Nanobody mutations at the surface of a GAF domain

An interface tyrosine lay on a strand of the target, a GAF domain-containing protein from Gammaproteobacteria, where all three CDRs of the starting nanobody met it. All structures and outcomes here came from computation, and no affinity was measured.

Target: MSFDITPSSTISGDSSAELATLLKQAEAVLSSETDYIANAANLSSLIFNAVEDLNWVGFYFLREDELVLGPFQGQLACTRINLGEGVCGKAFKGSESLLVNDVLNFDGHIACDAASRSEIVVPFYTQHYSGVLDVDSPEKDRFTPELLSFFEGVVSLYLQRL

Starting nanobody: EVQLQASGGGLVQAGGSLRLSCAASGSSFTLALAAWYRQSPGKERELVAKSFRKITNYADSVKGRFTISNDAAKNTVDLQMNSLKPEDTAVYYCNAPSPYSPSFSPGGGNVWGQGTQVTVSS

Predicted starting complex, target first:
């Protein structure tokens, strides 16, 4: 089954209308698929290509007691992250999303990609699948509470398909 | 409809123990990430403990005295409270993210149970 994507323009994420439109595009991408790897891969690609000034978008999944690299867009990444370590490990262990304006000021940051300066991590927890969505930018202060809410919405859509 | 029901509260003397239980009911809702909060009169609700499988977090004031545990087979989350102090007196609430919410978001939807009163006499 082919997927038609409306003509895209990249967005900064400053407009709630643009974020609402992108969220509908995410919903459409997920509408005919339930495989958690396939959907994570397509969501990573959608976000990476639609949102300006990102250098990494991807998922990590909990395997036993650590986060293990899943589908992503961007440069090579750490394959395993200990719970409680780095932005991803701290978000997961703390059970809350993190918005980090400058990763150089984040205690315990793991520099998997030296180009990253700001980061959002959205953890998720279900009976069968758990992990994080991780979004990085090479710009300091790139993310806003509105963008955090948007990424939480994307993960919510992802969970609805599992 | 998803509902959470907290139970097990009561009156206990300082130094005693209580075990609270939170059960989820409704459709296919499963407690994966869950928490206990408490609220003393005139104060805001505060986190007591939260858990996902073996991963637990506790407020500093209860570490070593309280233990949170999940039972997936019963779809419950329990709070074992030992060495209770008068300052533990509060209404205790259980909480979980709404279906399809990723986690405990400040602005996100959460499902709250009705509270159960714990009173610790000196």
């Amino acid at each position: 089954m082919s997927f038609d994507i409306t003509p895209s323009s990249t967005i900064s994420g400053d407009s709630s209308a643009e974020l609402a439109t992108l969220l509908k595009q995410a919903e459409a991408v997920l509408s005919s698929e339930t495989d958690y790897i396939a959907n994570a891969a397509n969501l990573s690609s959608l976000i990476f290509n639609a949102v300006e000034d990102l250098n990494w978008v991807g998922f990590y999944f909990l395997r036993e007691d650590e986060l293990v690299l899943g589908p992503f867009q961007g440069q090579l990444a750490c394959t395993r992250i200990n719970l409680g370590e780095g932005v991803c490990g701290k978000a997961f262990k703390g059970s809350e999303s993190l918005l980090v304006n400058d990763v150089l000021n984040f205690d315990g940051h793991i520099a998997c990609d030296a180009a990253s300066r700001s980061e959002i991590v959205v953890p998720f927890y279900t009976q069968h699948y758990s992990g994080v969505l991780d979004v990085d930018s090479p710009e300091k202060d790139r993310f806003t509470p509105e963008l955090l809410s948007f990424f939480e919405g994307v993960v919510s859509l992802y969970l609805q398909r599992l | 409809e998803v509902q959470l029901q907290a139970s097990g509260g009561g009156l206990v003397q300082a130094g005693g123990s209580l075990r609270l239980s939170c059960a989820a009911s409704g459709s296919s809702f499963t407690l994966a990430l869950a928490a206990w909060y408490r609220q003393s009169p005139g104060k805001e609700r505060e986190l007591v403990a939260k858990s996902f499988r073996k991963i637990t977090n506790y407020a500093d004031s209860v570490k070593g005295r309280f233990t949170i545990s999940n039972d997936a087979a019963k779809n419950t989350v329990d709070l074992q409270m030992n060495s209770l102090k008068p300052e533990d007196t509060a209404v205790y609430y259980c909480n979980a993210p709404s279906p399809y919410s990723p986690s405990f978001s400040p602005g996100g939807g959460n499902v709250w149970g009705q509270g159960t009163q714990v009173t610790v006499s000196s």

Numbering is sequential along each chain, with no antibody scheme. The tyrosine, target Y125, contacted binder L33 in CDR1, F52 in CDR2, and P102 and S103 in CDR3. All mutations were in the binder, and each mutant was built on and compared with the template, the best design at that point.

(1) N57E+Y100S+S103A was predicted to impair binding severely. In the template, N57 grazed target K93, Y100 rested on target L159 and Q160, and S103 lay against Y125. The mutant could not be placed reliably, perhaps because serine left uncovered the helix surface that the ring had occupied.

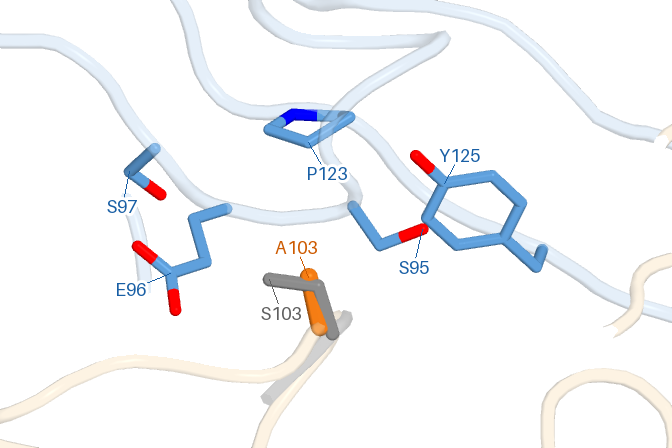
S103A near target S95, S97 and Y125, with the old side chain gray, the new one orange and target residues blue. Dashes in these pictures mark polar contacts in a single prediction; a bond that most other predictions lack is treated as absent in the text.

(2) F52Y+Y100K+S101G also brought a large predicted loss of binding and had no dependable pose. F52 had sat against target F92, Y125 and S130, a largely aromatic patch where an added hydroxyl might lack a partner. Lysine brought charge beside target L159, and glycine may have loosened CDR3.

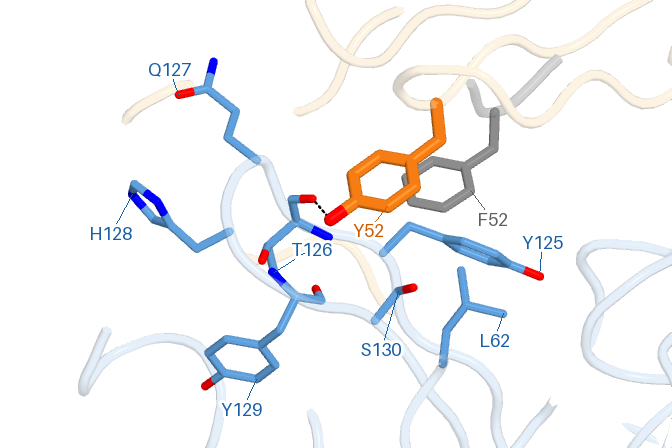
F52Y with target L62, Y125 and S130.

(3) For L33I+P102I, predicted binding fell sharply, and the placement was uncertain. L33 had contacted target S95 and Y125. P102 had nestled among target V122, F124, E152 and V155, hydrogen-bonding to Y125 backbone to backbone. Both replacements were hydrophobic, suggesting that shape or backbone geometry also mattered.

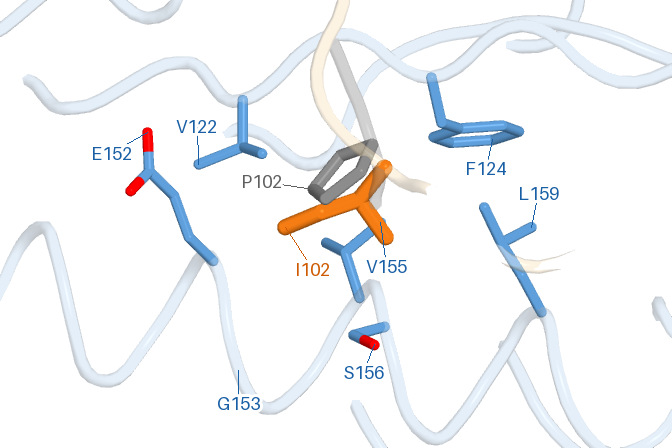
P102I with target V122, F124, E152 and V155.

(4) Y100F+P102A+F104W was predicted to impair binding greatly. Phenylalanine kept the ring at 100, but alanine removed the proline ring from target V122 and F124, and tryptophan enlarged a residue that had only brushed target S95 and E96. No trustworthy complex emerged to separate these effects.

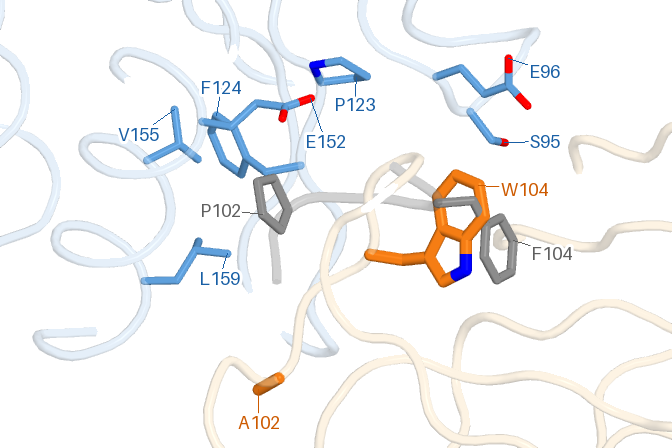
P102A+F104W overlaid on the template's pose, near target S95, F124 and V155.

(5) With F52M+S103G, modelled binding was much poorer and the pose unresolved. Both original residues had touched target Y125. A flexible methionine may have covered it less well than a flat ring, while glycine offered no side chain.

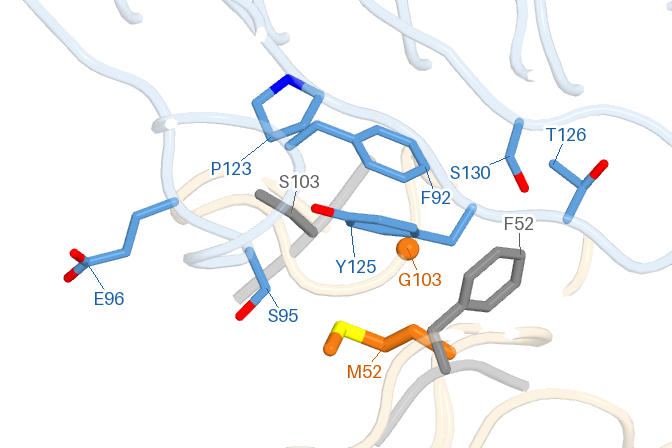
F52M+S103G with target F92, Y125 and S130.

(6) A steep drop in predicted binding followed F52V+I55L. Binder F52 and I55 had shared target F92, with I55 also reaching L83. Shrinking one and moving the branch of the other plausibly spoiled this nonpolar fit, although no reliable pose was available to show it.

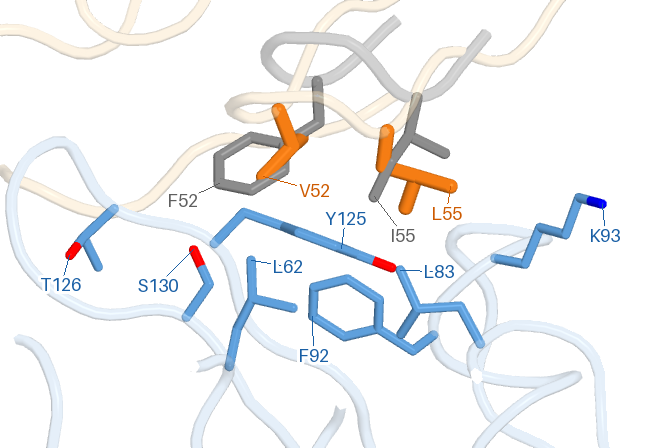
F52V+I55L with target L83, F92 and Y125.

(7) T30K+L33N+F104P was predicted to weaken binding markedly and found no settled position. T30 had lain against target Q127. Asparagine put a polar group where leucine had met the Y125 ring, and proline removed the backbone NH at 104, beside target S95; either could have contributed.

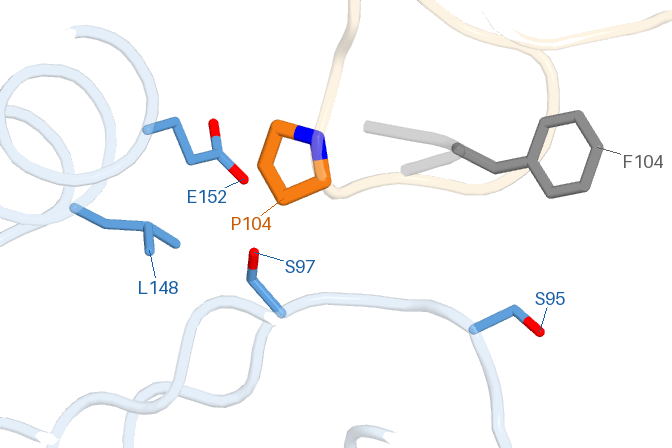
F104P overlaid on the template's pose, near target S95, S97 and E152.

(8) Predicted binding was heavily impaired by F52L+I55Y+Y100H, whose contacts could not be assigned. The mutations reshaped both the CDR2 pair on target F92 and the ring on target L159. Moving aromatic bulk from 52 to 55 apparently offered no rescue, though the smaller, more polar histidine confounded the comparison.

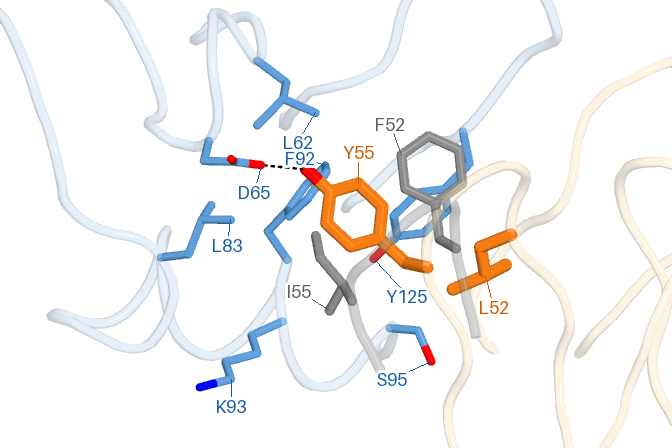
F52L+I55Y with target L62, L83, F92 and Y125.

(9) K50S+P102Y fared far worse in predicted binding, with no convincing pose. K50 had hydrogen-bonded to the backbone of target G94, probably beyond the reach of serine. Tyrosine may have been too large for the space between target V122, F124 and V155.

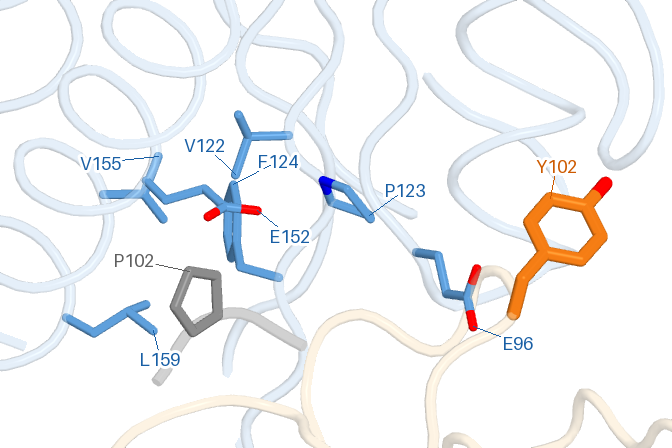
P102Y overlaid on the template's pose, near target V122, F124 and V155.

(10) K50Y+N57Y+S101T was predicted to impair binding substantially. It replaced the lysine donor to target G94 and enlarged residues that had only skimmed target K93 and L159. The new rings might have crowded the K93–S95 stretch, but the pose was too uncertain to tell.

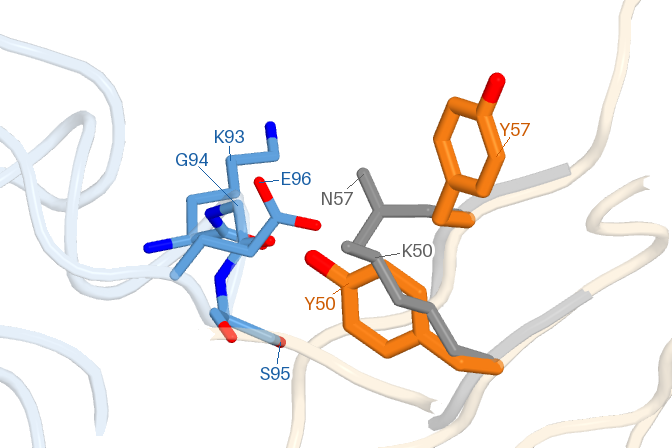
K50Y+N57Y overlaid on the template's pose, near target K93, G94 and S95.

(11) F29Y+A32V+G108V was predicted to improve binding and became the template. Alanine at 32 had touched target T126, and valine reached Q127 as well. V108 met target E152, where glycine had made no lasting contact, while position 29 stayed off the interface. Binder F104 gained a main-chain hydrogen bond with target S95, and S105 bonded to the backbone and side chain of target S97. The valines may have filled gaps and settled CDR3, but no mutation was tested alone.

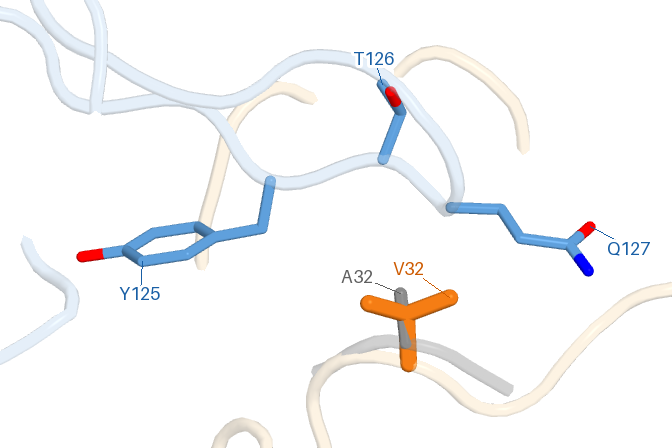
A32V with target Y125, T126 and Q127.

(12) Adding S98A+S103N was predicted to improve binding further, and both mutations were carried forward. Position 98 made no persistent contact before or after. Whereas S103 had touched only target Y125, N103 also lay against S95, E96 and P123 and hydrogen-bonded to S97 and the P123 backbone. The longer amide appeared to suit this polar recess, even though P102 lost its bond to Y125 and its contact with E152.

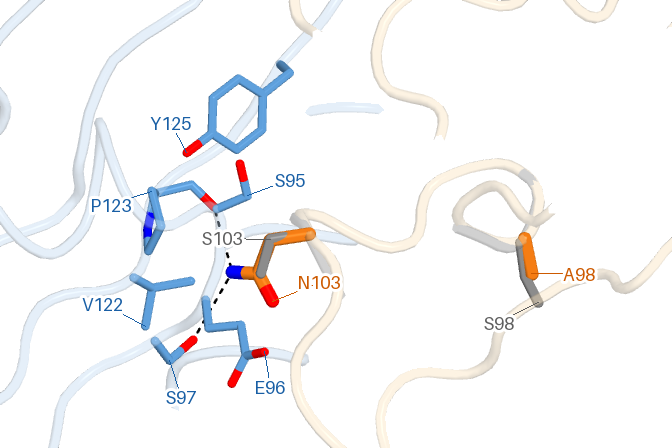
S98A+S103N with target S95, S97, P123 and Y125.

(13) V32I+P99R caused a large decline in predicted binding and left the pose undetermined. V32 had by now fitted against target Y125, T126 and Q127, possibly leaving little room for isoleucine. P99 had no stable target contact, but its ring may have shaped CDR3.

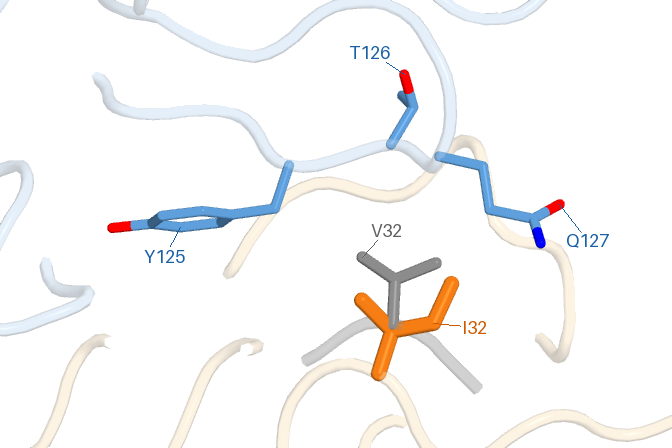
V32I with target Y125, T126 and Q127.

(14) R53G+I55S+N57D was predicted to impair binding strongly, yielding no credible arrangement. In the template, R53 and N57 hydrogen-bonded to the backbones of target Q127 and K93, respectively, and I55 covered L83 and F92. Glycine and aspartate lack side-chain donors and serine offers little nonpolar surface, so CDR2 probably lost its hold.

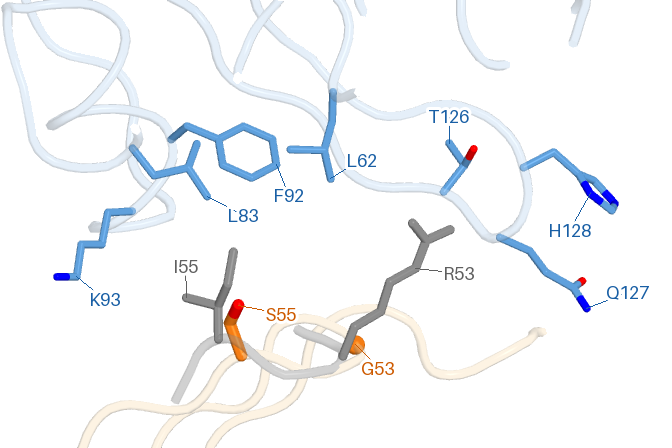
R53G+I55S overlaid on the template's pose, near target L83, F92 and Q127.

(15) For F52W+N57G+N103S, predicted binding was much weaker. W52 kept the contacts of F52 with target L62, F92, Y125 and S130, but I55 left L83 and G57 lost the bond to K93. S103 touched only Y125, giving up the bonds to S97 and P123. P102 regained its earlier contacts and S105 packed against E152, without making up the deficit. The result was consistent with a role for both asparagines, though it isolated neither.

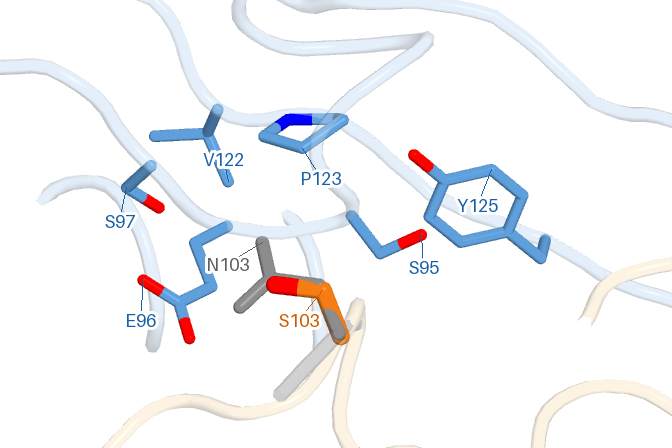
N103S with target S95, S97, P123 and Y125.

The best design was mutant 12, carrying F29Y+A32V+S98A+S103N+G108V. It had a confidently modelled interface and was predicted to bind far better than the starting nanobody.

Final nanobody: EVQLQASGGGLVQAGGSLRLSCAASGSSYTLVLAAWYRQSPGKERELVAKSFRKITNYADSVKGRFTISNDAAKNTVDLQMNSLKPEDTAVYYCNAPAPYSPNFSPGVGNVWGQGTQVTVSS

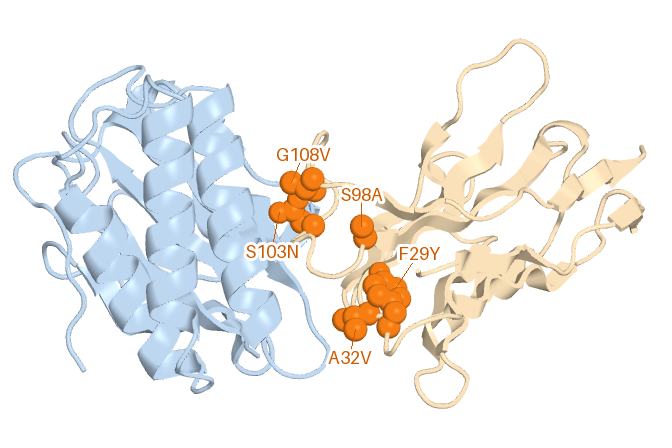
The final complex, with the target pale blue, the binder pale orange and side chains differing from the start as orange spheres.

The predictions favored closely fitted nonpolar side chains around target Y125 and its neighbors: binder V32 and L33 in CDR1, F52 and I55 over target F92, P102 against V122, F124 and V155, Y100 on L159, and V108 beside E152. They also favored side-chain donors at binder K50, R53 and N57 for the target backbone at G94, Q127 and K93, with an amide at 103 and a hydroxyl at 105 for target S97. Combinations that reshaped the aromatic anchors, replaced the prolines at 99 or 102, or removed these donors were disfavored. Because every mutant carried several changes, these preferences remained inferences at any single position.